Minibinder design against bacterial phospholipase D

Target, bacterial phospholipase D: MKKYVLLTLTLIAGAVAANPVTAAGNVQAQTATEVKTGFSPGGTALNLVLDSIDHAQHEILVAAYSLTSRPVAGALRAAKKRGVSVVVVADRKANDNRYTEVNFLANNRVAVRINDNYEAMHDKFMVFDRRAVLTGSFNFSASADSRNAENVVLISGAPAVTEAYVNEFSRLWGEGKDVAPRY

Starting binder: DDDDIDAYIESLVSSEEFKEFLKKIDEKEFLKNSSKEARDLFFKLLSHPKFASAFFDFRYERQKQ

Folding the sequences together gives this model.
């Protein structure tokens, strides 16, 4: 156990401490900033959310008000099953009901917190792979798809935007309380 | 046996070595310059709830400073 802890940290620390000069010689293709949109009604908002989750390779950060959508929760679970890191902070009052998917996600080994420090933690954003941000009016709920007018935007390849949303996610997370699995 | 992974993660996030690692990591440089294997290991660890919890708590504390 302890030998693997030291080995793990040494491998990661060694990569971080690697020769900075090689960064100048290791040129990677830079994608342009891209923006996609989706709307409710009509299904294009939900489809953009689900498609973005399905294509995530490494990490999904979720800040949610209402998190009651079975399709969204199912997609997040499927991403977790693929080995994608899924980390969720959600509002308390909007998820204090039998329809919440918060406990389902926690039971499926997703890191989940509740943030109860605001009248409403009214966020509705996701960050994918430290590269793309999805935001808008769309609560992750059935009504956002079927009964409401909603908008979403997915902004890819904008590092300053992504950094800002990762920082805000971390702030909301740090204020939250863990949701333990309830089997 | 992967059933011990939770115990491993608990040991890792409790260690002084982990705290020193978090103080020294620069995420931007790490994601930019690290090998695929190191990034894969980092995100695999981040997929565990206790590791994610500790990592984002530390990140928040750095933001405050």
């Amino acid at each position: 156990m302890k030998k693997y802890v030291l080995l793990t940290l040494t491998l990661i620390a060694g990569a971080v401490a690697a020769n900075p000069v090689t960064a100048a010689g290791n040129v990677q293709a830079q994608t342009a900033t891209e923006v996609k949109t989706g709307f409710s009604p009509g299904g294009t908002a939900l489809n953009l959310v689900l498609d973005s989750i399905d294509h995530a390779q490494h990490e999904i950060l979720v800040a949610a008000y209402s998190l009651t959508s079975r399709p969204v929760a199912g997609a997040l679970r499927a991403a977790k099953k693929r080995g994608v890191s899924v980390v969720v902070v959600a509002d308390r009052k909007a998820n204090d009901n039998r329809y919440t998917e918060v406990n389902f996600l926690a039971n499926n080994r997703v890191a989940v917190r509740i943030n109860d420090n605001y009248e409403a933690m009214h966020d509705k954003f996701m960050v994918f792979d430290r590269r793309a941000v999805l935001t808008g009016s769309f609560n992750f709920s059935a009504s956002a798809d079927s009964r409401n007018a909603e908008n979403v935007v997915l902004i890819s390849g904008a590092p300053a935007v992504t950094e800002a949303y990762v920082n805000e996610f971390s702030r909301l997370w740090g204020e939250g309380k863990d949701v333990a699995p309830r089997y | 046996d992967d059933d011990d992974i939770d115990a491993y993660i608990e040991s890792l996030v409790s260690s002084e070595e982990f705290k020193e690692f978090l103080k020294k990591i620069d995420e931007k440089e790490f994601l930019k310059n690290s090998s695929k294997e190191a990034r894969d290991l980092f995100f695999k660890l981040l997929s565990h709830p206790k590791f994610a919890s500790a990592f984002f708590d530390f990140r928040y504390e750095r933001q405050k400073q």

All structures and outcomes here are computational predictions, and none has been measured in a lab.

1. Changing binder Ser53 to Asn is predicted to be deleterious. The serine, in helix 5, hydrogen-bonds to target Arg113 and has a backbone hydrogen bond with target Trp173. Asparagine gives up both, instead resting against Trp173 and bonding to target Asp178. The larger side chain may fit less well this close to the target.

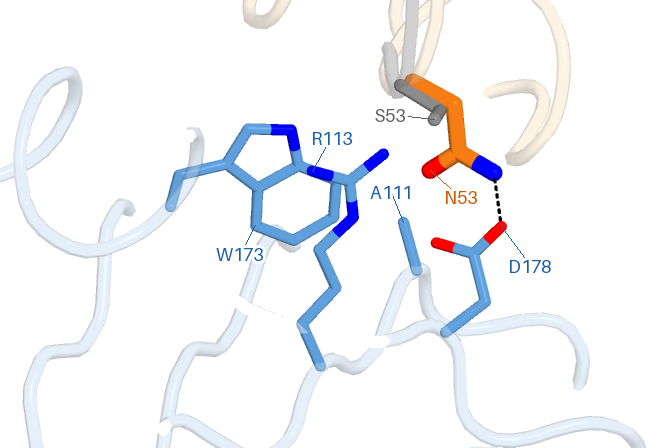
Binder Ser53 to Asn, with the old side chain in gray, the new one in orange and target Ala111, Arg113, Trp173 and Asp178 in blue. Throughout, dashed lines are the polar contacts of just the one model drawn; the discussion ignores those that don't recur across predictions.

2. Binder Ala7 to Asp is predicted to be neutral, so the starting design remains the current lead. The helix 1 alanine only grazes target Met1, and aspartate finds no lasting partner, so little seems to be at stake.

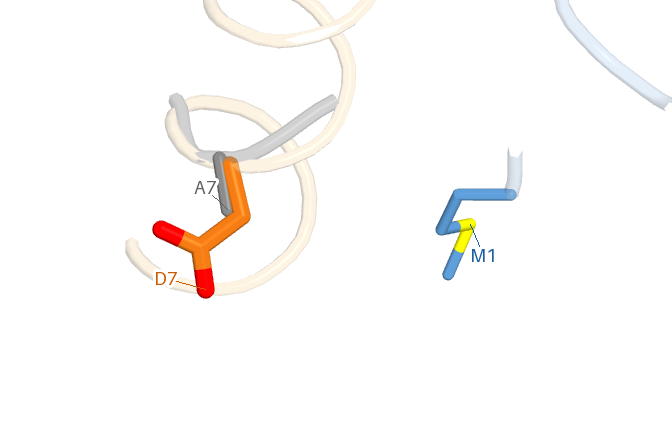
Binder Ala7 to Asp, shown with target Met1.

3. Binder Phe56 to Arg is expected to hurt badly. The helix 5 ring sits in a largely hydrophobic patch formed by target Leu61, Val87, Phe169, Ser170 and Trp173. With arginine, the binder cannot be placed reliably, plausibly because burying a charge among these residues is costly.

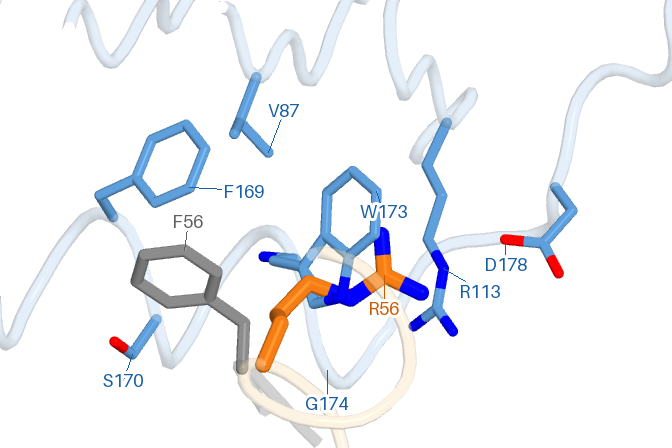
Binder Phe56 to Arg, overlaid on the earlier design's pose, with target residues including Val87, Phe169, Ser170 and Trp173.

4. The edit of binder Glu27 to Tyr is predicted to be strongly deleterious. The glutamate, in helix 3, forms a salt bridge with target Arg130. A bulky, uncharged tyrosine cannot supply that pairing, which may be why the variant's position on the target becomes uncertain.

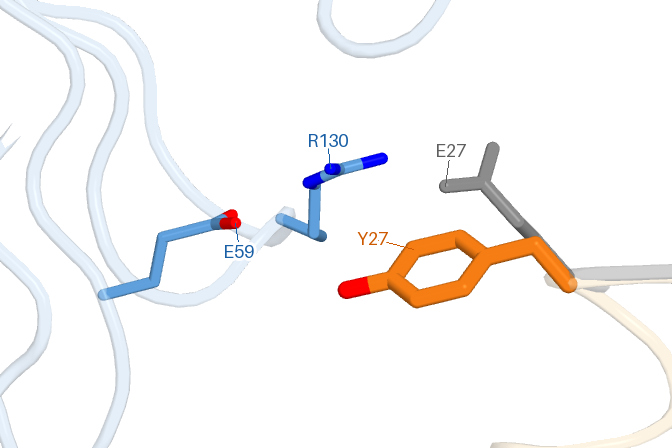
Binder Glu27 to Tyr, beside target Glu59 and Arg130.

5. Combining binder Ile25 to Asp with Glu27 to Tyr is expected to hurt severely. Ile25 is a loop residue with no consistent target contact, while the edit at 27 again removes the partner of target Arg130. No dependable binding mode emerges. Since tyrosine alone does comparable damage, the effect of the aspartate is unknown.

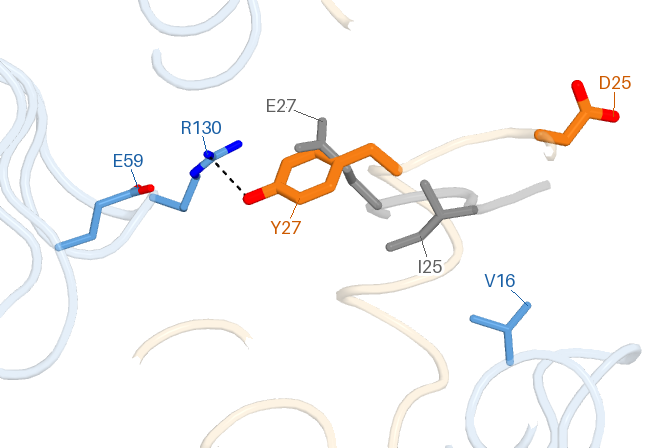
Binder Ile25 to Asp and Glu27 to Tyr, with target Val16, Glu59 and Arg130.

6. For binder Phe43 to Gly, the predicted effect is highly deleterious. The helix 4 ring lies against target His58 and Glu59, and without it the complex is poorly defined. Glycine removes the packing surface and may also loosen the helix.

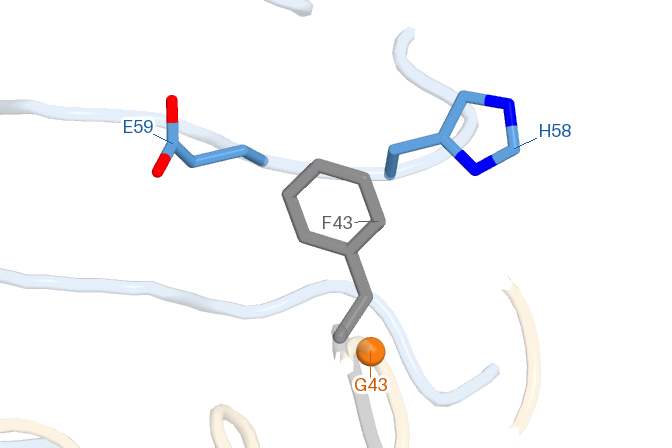
Binder Phe43 to Gly, next to target His58 and Glu59.

7. Binder Ser53 to Leu is expected to hurt greatly. Leucine cannot reproduce serine's hydrogen bond to target Arg113, and the variant has no reliable placement. Together with the asparagine result, this suggests limited room beside target Trp173.

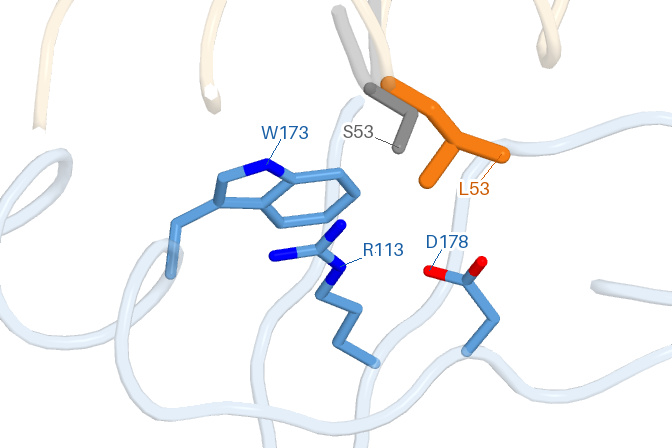
Binder Ser53 to Leu, among target Arg113, Trp173 and Asp178.

8. Binder Phe51 to Leu is predicted to be beneficial, and this variant becomes the current lead. Neither side chain at this helix 5 position keeps contact with the target, but the interface shifts elsewhere. Binder Phe43, Leu45 and Ser53 gain packing against target Arg130, Ile12 and Trp173, respectively. Binder Tyr8 loses its packing and hydrogen bond with target Tyr4, and binder Phe30 leaves target Ile12. The benefit is probably indirect, perhaps through how the binder's helices settle together.

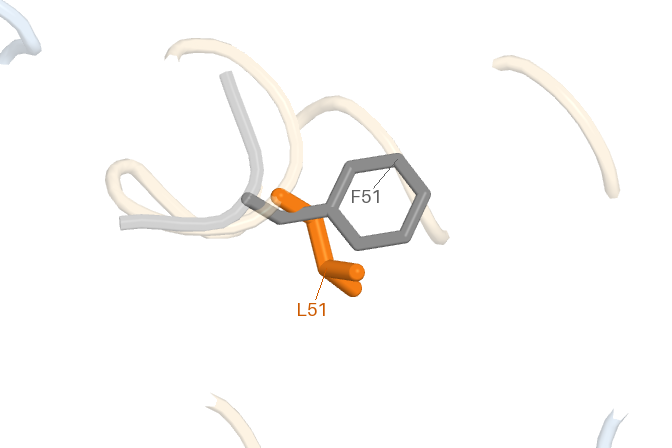
Binder Phe51 to Leu, with no target residue near enough to show.

9. Together, binder Tyr8 to Phe and Asp26 to Ala are expected to hurt. In the current lead, Tyr8 of helix 1 only brushes target Val5, whereas phenylalanine packs against target Lys2 and Val5. Binder Phe30 also returns to target Ile12. Loop position 26 has no stable target contact before or after. The added packing does not explain the decline, and neither edit is tested alone.

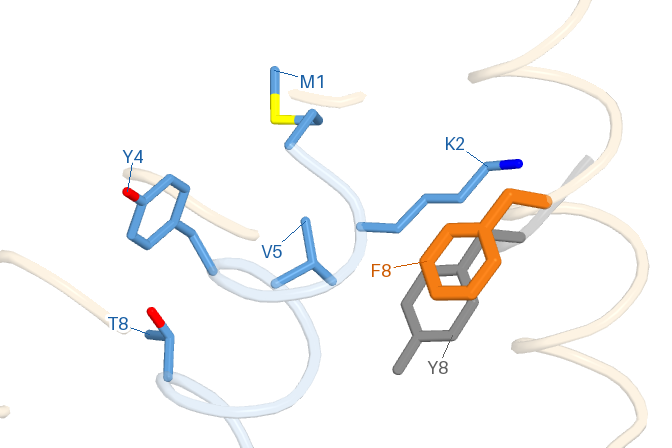
Binder Tyr8 to Phe, with target Met1, Lys2, Tyr4, Val5 and Thr8.

10. Binder Phe56 to Gly is predicted to be severely deleterious. It removes the ring that covers target Leu61, Val87, Phe169 and Trp173, leaving no convincing arrangement of the complex. No charge is introduced this time, which suggests that the ring itself matters, although glycine may also weaken the helix.

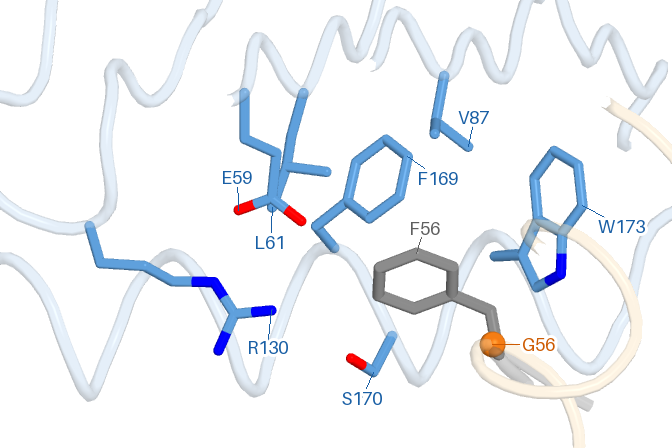
Binder Phe56 to Gly, with target residues including Leu61, Val87, Phe169 and Trp173.

11. Pairing binder Lys24 to Ser with Ser53 to Ala is expected to help, and both edits join Leu51 in the current lead. Position 24, in helix 2, makes no lasting target contact either way. Ala53 loses the hydrogen bond to target Arg113 but keeps the backbone bond and packing with target Trp173, and binder Phe30 regains target Ile12. Small size thus seems more important than a hydroxyl at 53, though the gain cannot be assigned to either edit.

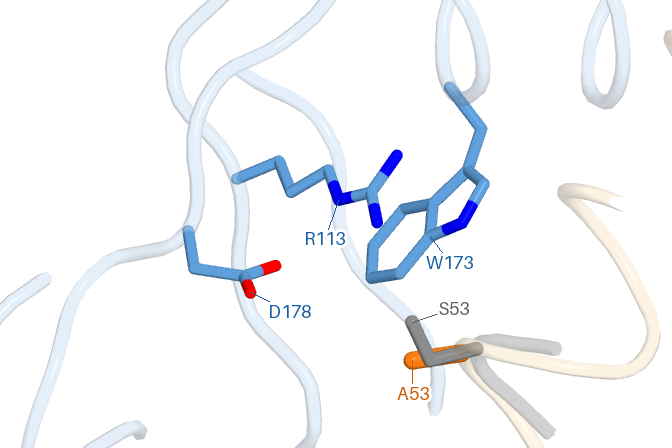
Binder Ser53 to Ala, beside target Arg113, Trp173 and Asp178.

12. The variant with binder Ala52 to Lys and Phe56 to Leu is predicted to be strongly deleterious. In the current lead, Ala52 lightly touches target Val87, part of the patch that Phe56 covers. The variant's contacts are too uncertain to read. Lysine may crowd the patch, leucine may fill it incompletely, or both.

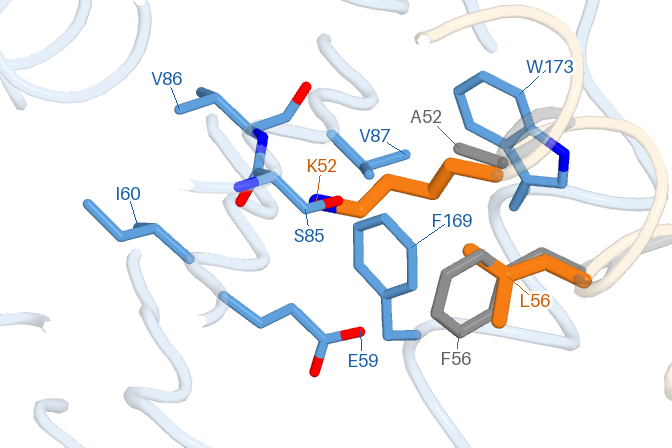
Binder Ala52 to Lys and Phe56 to Leu, overlaid on the earlier design's pose, with target residues including Glu59, Val87, Phe169 and Trp173.

13. Binder Glu27 to Asp with Leu31 to Glu is expected to hurt substantially. Both new helix 3 residues form salt bridges with target Arg130, where the old pair offers a salt bridge and nonpolar packing. Binder Phe43 also loses its packing against Arg130, as does binder Ser47 against target Ser85. Extra charge may be a poor substitute for packing, or the shorter aspartate may pull the binder out of position.

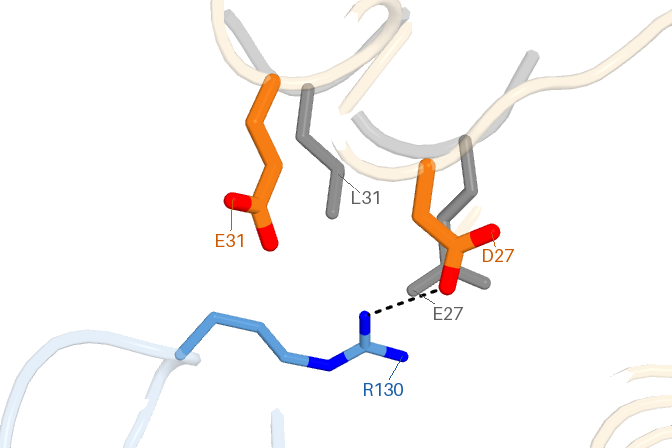
Binder Glu27 to Asp and Leu31 to Glu, around target Arg130.

14. For binder Tyr8 to Glu plus Arg59 to Leu, the prediction is highly deleterious. Tyr8 rests against target Lys2 and Val5, while glutamate contacts target Met1 and Lys2 and bonds to the Lys2 backbone. Binder Arg59, in helix 5, lies against target Val166 and Ser170 and hydrogen-bonds to Asn167 and Ser170, whereas leucine only skims Ser170. Losing that network plausibly outweighs any relief from repulsion by nearby target Arg130, but the edit at 8 may contribute.

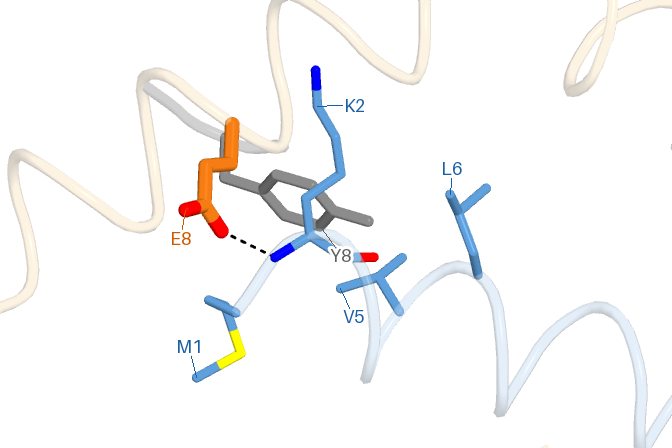
Binder Tyr8 to Glu, with target Met1, Lys2, Val5 and Leu6.

15. Changing binder Phe55 to Met is expected to hurt. This helix 5 ring makes only glancing contact with target Arg130, and methionine has no steady partner. Binder Phe56 gains packing against target Ser170, while binder Ser47 loses it against target Ser85. The ring may help brace its neighbors, though the contacts give no clear cause.

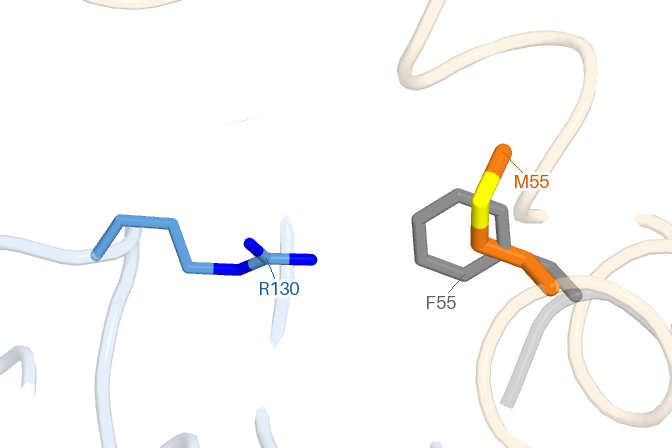
Binder Phe55 to Met, near target Arg130.

16. Binder Asp40 to Ser is predicted to be neutral and is not carried forward. Either side chain at this helix 4 position just reaches target His58, consistent with a peripheral role.

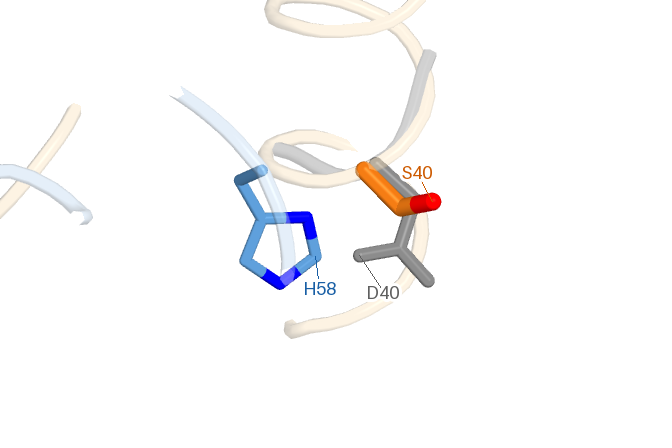
Binder Asp40 to Ser, beside target His58.

17. Binder Ser15 to Glu is predicted to be beneficial and enters the current lead. Neither residue at this helix 2 position holds a target contact. Elsewhere, binder Asp6 gains a salt bridge with target Lys80, and binder Phe21 gains packing against target Leu6. Binder Leu12 trades target Leu9 for Lys2, while binder Tyr8 loses its packing against target Lys2 and Val5. The effect appears indirect, perhaps a repositioning against the target's N-terminal helix.

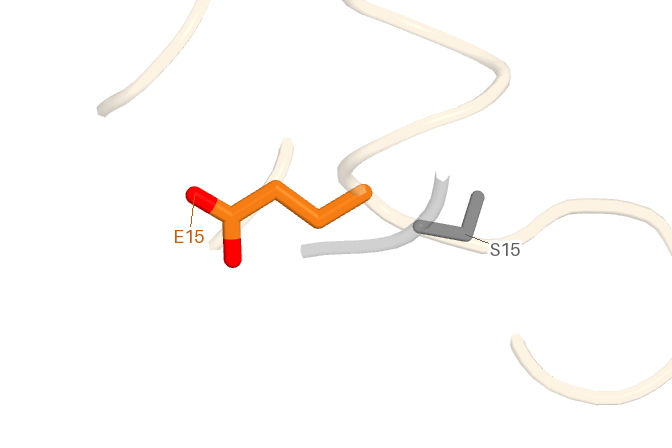
Binder Ser15 to Glu, with the old binder overlaid on the new pose and no target residue near enough to show.

The best design overall carries Ser15 to Glu, Lys24 to Ser, Phe51 to Leu and Ser53 to Ala, and is predicted to be far better than the start, with a confidently modelled interface.

Final binder: DDDDIDAYIESLVSEEEFKEFLKSIDEKEFLKNSSKEARDLFFKLLSHPKLAAAFFDFRYERQKQ

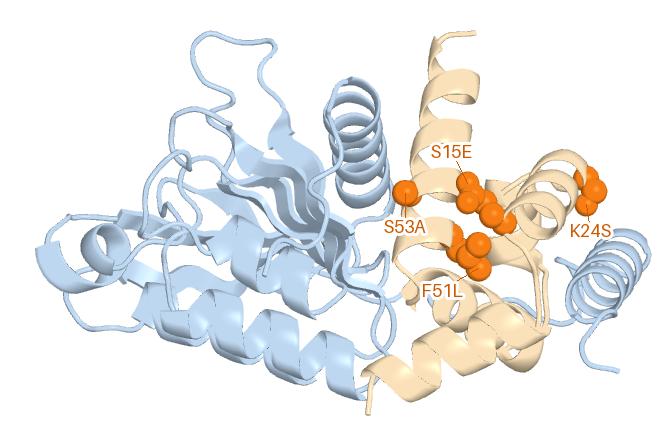
The final complex, with the target in pale blue, the binder in pale orange and side chains that differ from the start as orange spheres.

The predictions favor an interface built around binder helix 5. It needs Phe56 on the hydrophobic patch of target Leu61, Val87, Phe169 and Trp173, and a small residue such as alanine at 53 against target Trp173. Binder Glu27 should pair with target Arg130, and binder Phe43 should cover target His58 and Glu59. Paired edits also suggest keeping binder Leu31 for nonpolar packing against target Arg130, and binder Arg59 for hydrogen bonds to target Asn167 and Ser170. Among binder positions with little direct contact, leucine is favored at 51, glutamate at 15 and phenylalanine at 55. The predictions argue against larger side chains at 53, removing the rings at 43 or 56, replacing the acid at 27 with an aromatic residue, and trading packing around target Arg130 for more negative charge.